A binder for this site on the Roadblock/LAMTOR2 domain-containing protein from unclassified Chloroflexota faces two kinds of chemistry side by side. A helix presents a low, nonpolar surface of alanine and leucine, while the adjoining loops mix hydrophobic side chains with aspartates, histidine and exposed backbone.

Target sequence: MIPTARHFHNPCYTFGMIAQYREDTLRSALQSLAETMPDVRAAVIVNVDGLVVASFPANADDVHDPTGEHSVAATTALIMGLAERTLERLAQGSLERVMIEGAEGTIGVYPCTDDATLAVLISKGAKLGLALTVARRTAQEIRAVLSK

Starting minibinder, 77 residues: SAEERLEKKLKIAEALALILTGDEEIAKELVDRVREAVKSGTFDVEETLAVAREKFAEKGVPERADELEPFYRRLVR

At the start, binder helix 1 lies across target L51 and the target helix carrying H70, A73, A74 and L78. Binder helix 4 reaches target V48, D49, A77, L78 and R85. All structures and outcomes here are computed, and experiments might show otherwise. Each step makes one change to the template, meaning the best design so far.

## Step 1: E14I

With E14I, the binder is predicted to hold the target about as firmly. Both glutamate and isoleucine at this helix 1 position rest against target V63, so the charge seems dispensable. Elsewhere, binder I19 picks up target A74, while binder L18 and F71 lose target H64 and A77 respectively. The template keeps E14.

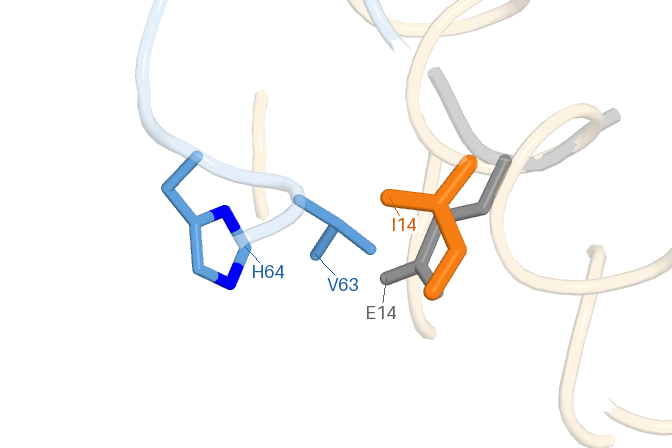
E14I beside target V63 and H64, with the old side chain in gray, the new one in orange and target residues in blue. Here and below, any dashes link polar atoms that lie close in one sampled model; only those that persist from model to model count as bonds in the text.

## Step 2: F71I

With F71I in place, the binder plausibly binds about the same, according to the model. F71, on helix 4, touches target A77, whereas the smaller isoleucine makes no lasting contact. The contact with A77 apparently contributes little, and the change is not kept.

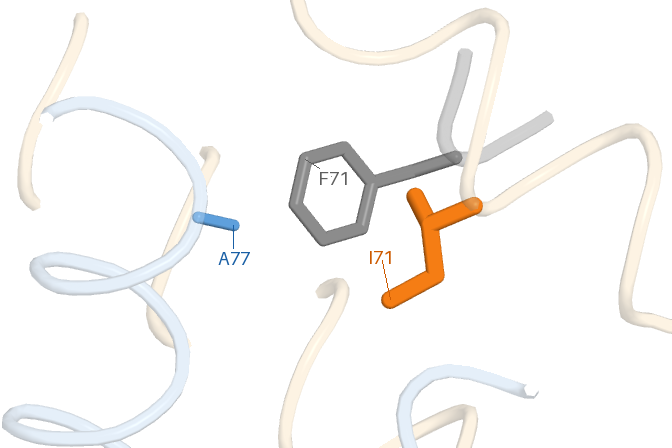
F71I with target A77.

## Step 3: R74Y

The predicted effect of R74Y on binding is negative. R74, on helix 4, hydrogen-bonds to the backbone of target V48 and lies against D49. The variant cannot be placed reliably on the target. A flexible, positive side chain probably suits this acidic loop better than a rigid, neutral ring, and R74 stays.

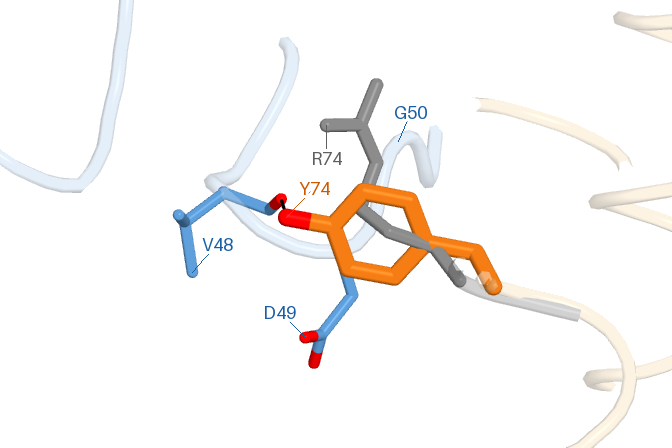
R74Y with target V48, D49 and G50.

## Step 4: K8L

On trying K8L, modelled binding drops. K8, on helix 1, leans on target L51, which might seem a natural partner for leucine, yet the variant has no well-defined binding position. This suggests that position 8 needs a polar tip as well as a nonpolar stem. The template is unchanged.

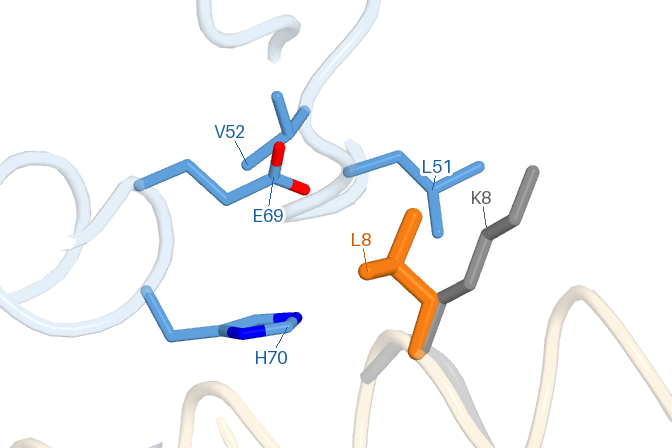
K8L, with the variant laid onto the earlier design's pose, near target L51, V52, E69 and H70.

## Step 5: F71Y

Grafting F71Y onto the template loosens its predicted grip. The change adds only a hydroxyl to the ring that meets target A77, but the variant's placement is too uncertain to read contacts from. One possibility is that the hydroxyl gives up water without finding a partner. The template keeps F71.

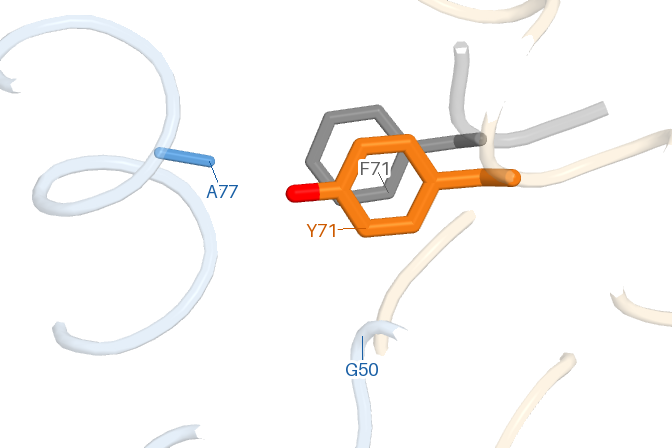
F71Y with target G50 and A77.

## Step 6: L16V

With L16V, the binder is expected to hold the target just about as firmly. Valine at this helix 1 position still reaches target A74 and L78, as leucine does. Binder I19 gains target A74, T75 and L78, while binder I12 loses target L51, A73 and A74. These shifts may cancel out, and L16 stays.

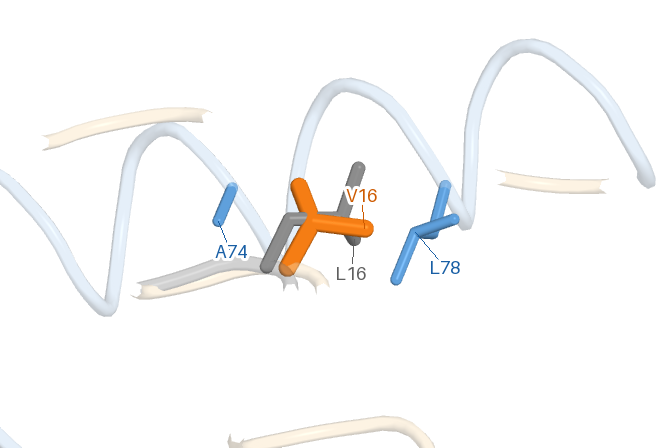
L16V with target A74 and L78.

## Step 7: K8V

With K8V in place, the model suggests weaker binding. Valine replaces the lysine lying against target L51, and no dependable arrangement of the complex emerges. Two different aliphatic residues now fare poorly here, which points toward lost polarity or reach as the cause. The change is dropped.

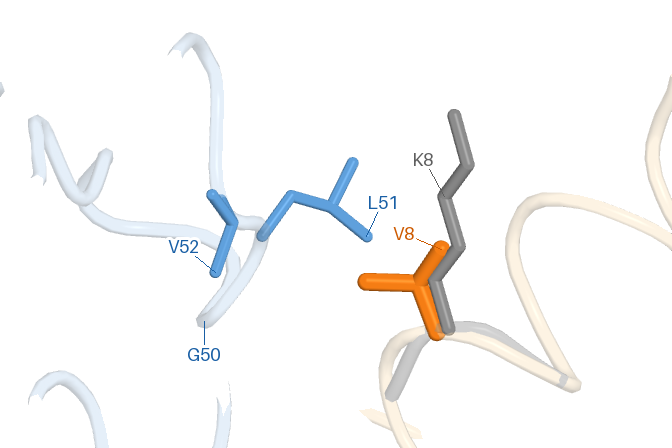
K8V, with the variant laid onto the earlier design's pose, near target G50, L51 and V52.

## Step 8: K9E

The computed effect of K9E on binding is negative. K9, on helix 1, runs alongside target D49 and L51. The glutamate's contacts are unknown because the variant's position is uncertain, but repulsion from D49 is a reasonable inference. The template keeps K9.

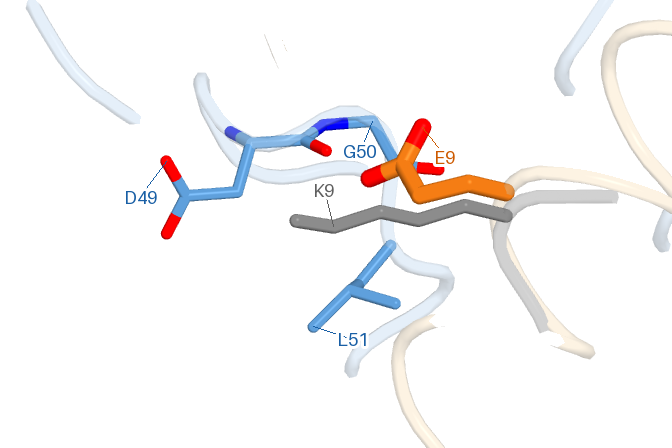
K9E, with the variant laid onto the earlier design's pose, near target D49, G50 and L51.

## Step 9: I12T

On trying I12T, modelled binding rises. I12, on helix 1, sits among target L51, H70, A73 and A74. Threonine keeps the packing against A73 and A74, touches G50, and hydrogen-bonds to both the G50 backbone and H70. On helix 4, binder F71 now meets target G50, and binder R74 forms a salt bridge with target D49.

Threonine seems suited to this junction of loop and helix, offering a methyl to the alanines and a hydroxyl to polar groups that isoleucine cannot satisfy. I12T enters the template.

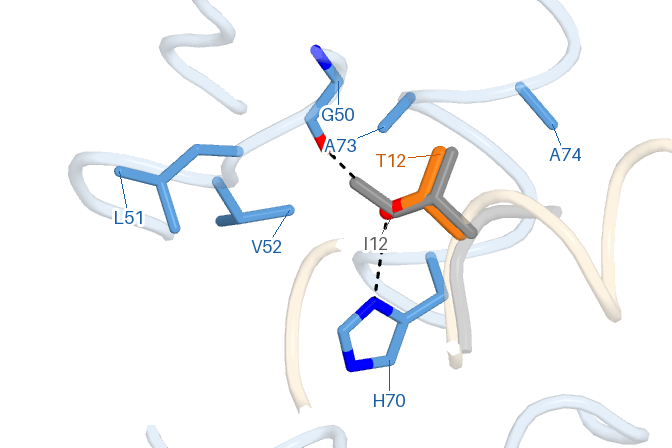
I12T among target G50, L51, V52, H70, A73 and A74.

## Step 10: L20M

Grafting L20M onto the template weakens its computed hold. L20, on helix 1, rests against target L78, whereas methionine finds no stable contact. Binder T12 also loses its hydrogen bond to target H70. The branched leucine probably fills this spot more reliably than a flexible chain, and it stays.

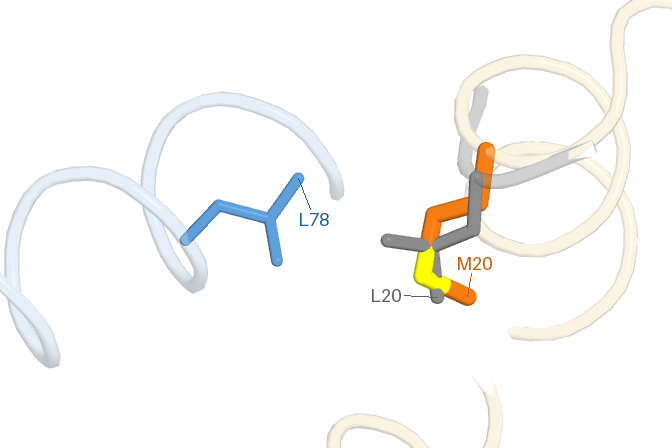
L20M with target L78.

## Step 11: K11Y

With K11Y, the binder is predicted to hold the target far less firmly. In the current template, K11 on helix 1 contacts target D61, V63 and H70 and forms a salt bridge with D61. The model cannot settle on a position for the variant. Loss of the charge pair, perhaps compounded by the ring's bulk, is the likely cause. K11 stays.

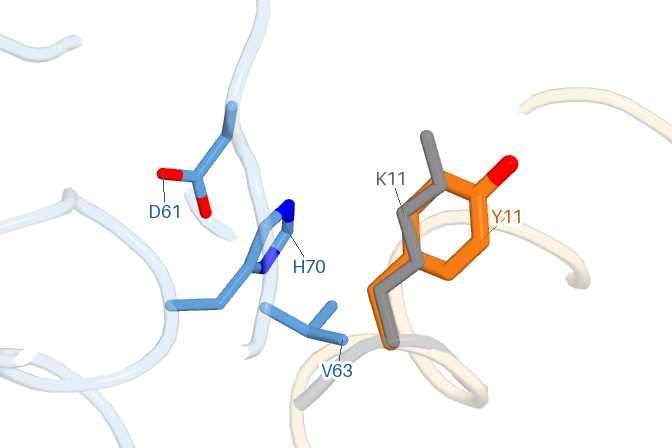
K11Y with target D61, V63 and H70.

## Step 12: I19M

With I19M in place, the binder plausibly binds worse, according to the model. I19, on helix 1, touches target A74, and methionine extends that contact to T75 and L78. However, the salt bridge between binder R74 and target D49 disappears. That distant loss may outweigh the broader local packing. The template keeps I19.

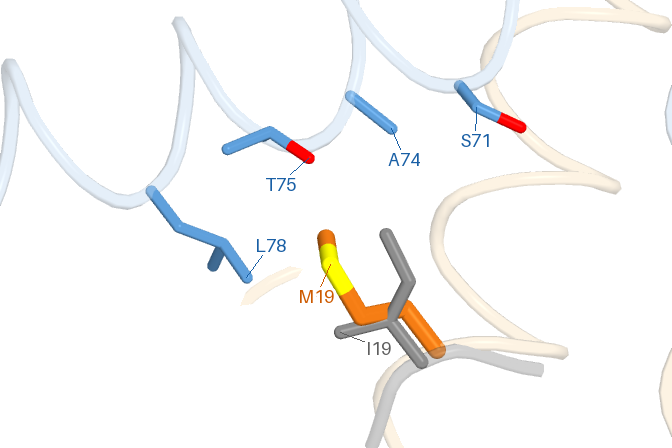
I19M with target S71, A74, T75 and L78.

## Step 13: K8Q

The predicted effect of K8Q on binding is positive. Glutamine retains the lysine's contact with target L51 and adds hydrogen bonds to target D61 and H70, although binder T12 gives up its own bond to H70. An amide can both donate and accept hydrogen bonds, which may explain its advantage over lysine as well as over leucine and valine. K8Q joins I12T in the template.

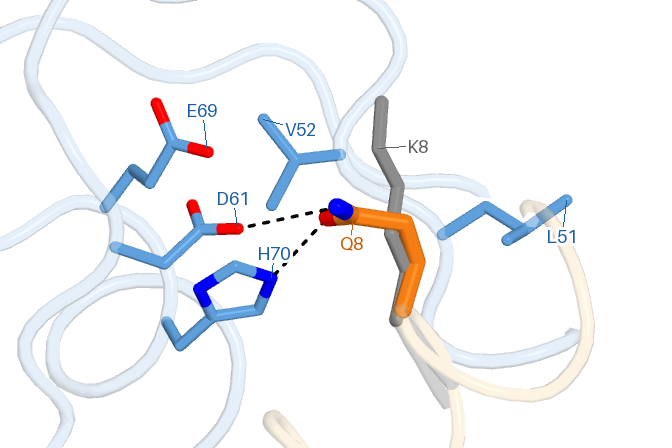
K8Q with target L51, V52, D61, E69 and H70.

## Step 14: R64L

On trying R64L, computed binding falls. Neither arginine nor leucine at this helix 4 position is in persistent contact with the target, so the contacts do not explain the result. The template keeps R64.

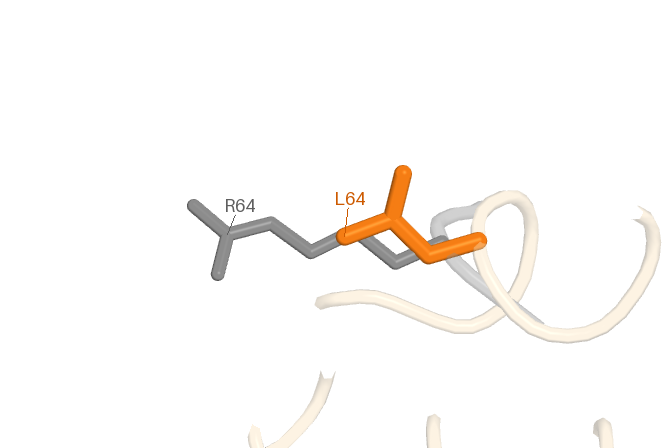
R64L, with no target residue close enough to be drawn.

## Step 15: K9T

Grafting K9T onto the template loosens its modelled grip. Threonine makes a hydrogen bond to the backbone of target D49 but forfeits the lysine's packing against D49 and L51. Taken with K9E, this suggests that length and positive charge matter more here than a new hydrogen bond. K9 stays.

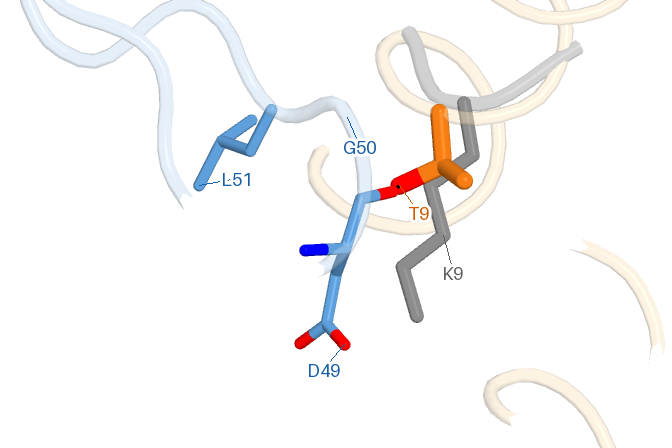
K9T with target D49, G50 and L51.

## Step 16: K11L

With K11L, the binder is expected to hold the target less firmly. Leucine still touches target H70, but the contacts with D61 and V63 go, including the salt bridge. Binder R74 gains a hydrogen bond to the backbone of target V48, which apparently does not compensate. As with tyrosine, leaving D61 without its positive partner seems costly, and the change is dropped.

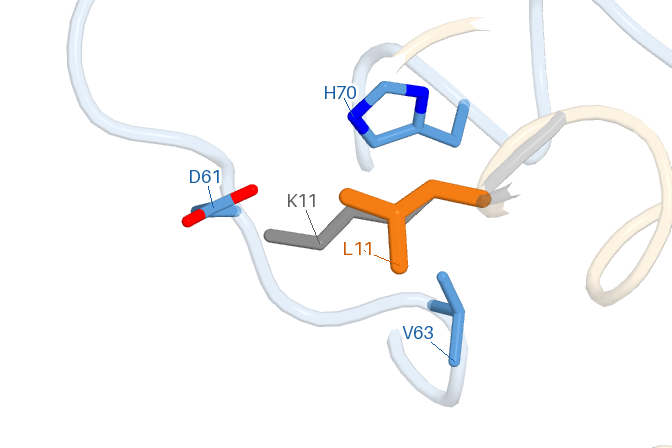
K11L with target D61, V63 and H70.

## Step 17: F71Y

With F71Y in a template that now carries T12 and Q8, the model again suggests weaker binding. This time the contacts can be read: tyrosine keeps the phenylalanine's packing against target G50 and A77 and also reaches D49. It gains no hydrogen bond, which fits the idea of an unsatisfied hydroxyl without proving it. F71 stays.

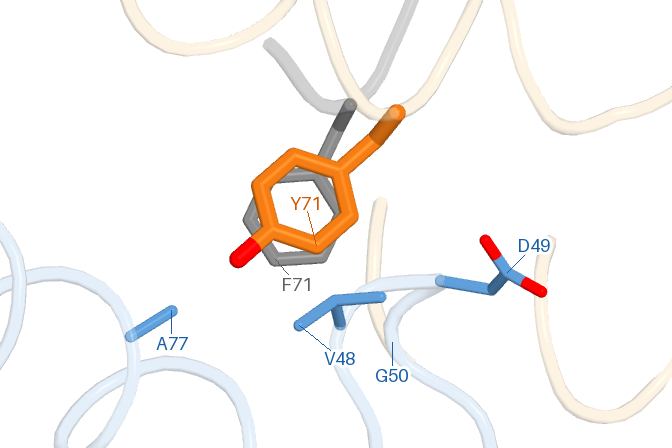
F71Y with target V48, D49, G50 and A77.

## Step 18: L16M

The computed effect of L16M on binding is positive. Methionine meets the same target residues as leucine, A74 and L78. Elsewhere, binder I19 gains target L78 and binder R74 hydrogen-bonds to the backbone of target V48, while binder A15 loses target H70.

Since the direct partners are unchanged, the unbranched chain may simply let the helices settle better than leucine does, or than valine did in the earlier template. L16M is carried forward.

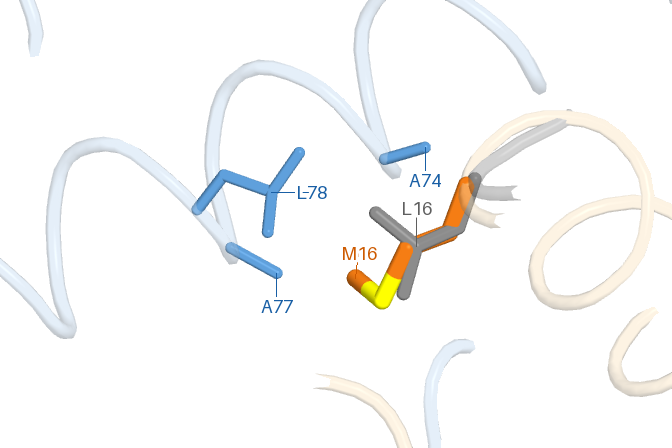
L16M with target A74, A77 and L78.

## Step 19: M16K

On trying M16K, modelled binding drops sharply. The binder sits differently on the target, and the lysine leaves target A74 and L78 to hydrogen-bond with the V52 backbone and touch V53. Burying a charge against the nonpolar patch that accepts leucine, valine and methionine is probably too costly. The template keeps M16.

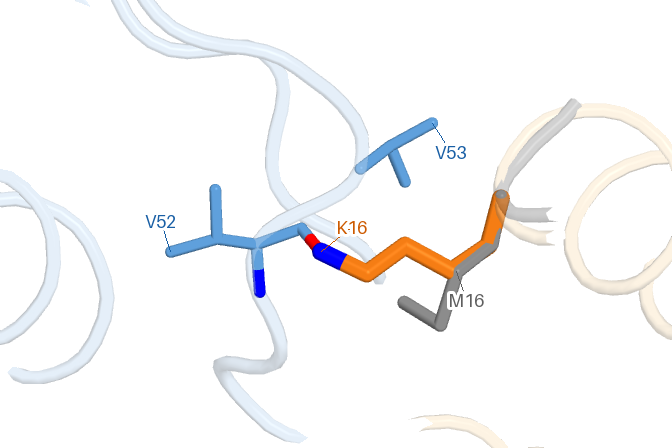
M16K, with the old binder laid onto the new pose, near target V52 and V53.

## The resulting design

The best design overall carries K8Q, I12T and L16M. It is predicted to bind far better than the starting design, and its interface is modelled with confidence.

Final sequence: SAEERLEQKLKTAEAMALILTGDEEIAKELVDRVREAVKSGTFDVEETLAVAREKFAEKGVPERADELEPFYRRLVR

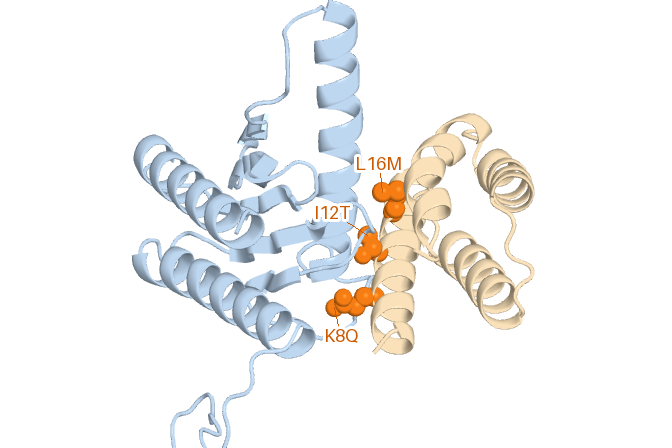
The whole final complex, with the target in pale blue, the binder in pale orange and the side chains that differ from the start as orange spheres.

## What this target wants from a binder

Over target A74 and L78, the predictions favor nonpolar side chains from binder helix 1: methionine at 16, isoleucine at 19 and leucine at 20. Shape appears to matter at each position, since methionine improves predicted binding at 16 but weakens it at 19 and 20.

Toward the target's loops, they favor polar residues that can also pack. Binder T12 hydrogen-bonds to the backbone of target G50 while resting on A73 and A74. Binder Q8 lies against target L51. Its hydrogen bonds to D61 and H70 do not persist in the final model, so the reason for its advantage remains tentative.

Complementary charges complete the interface. Binder K11 pairs with target D61 and binder R74 with target D49, which binder K9 also touches. Binder E67 pairs with target R85, though no step tests it. Positions 14 and 71 each tolerate isoleucine in the starting design, with no predicted gain.

The predictions argue most strongly against lysine at 16 and tyrosine at 11. They also disfavor aliphatic residues at 8, tyrosine at 71, leucine at 64, and every tested replacement of the positive side chains at 9, 11 and 74.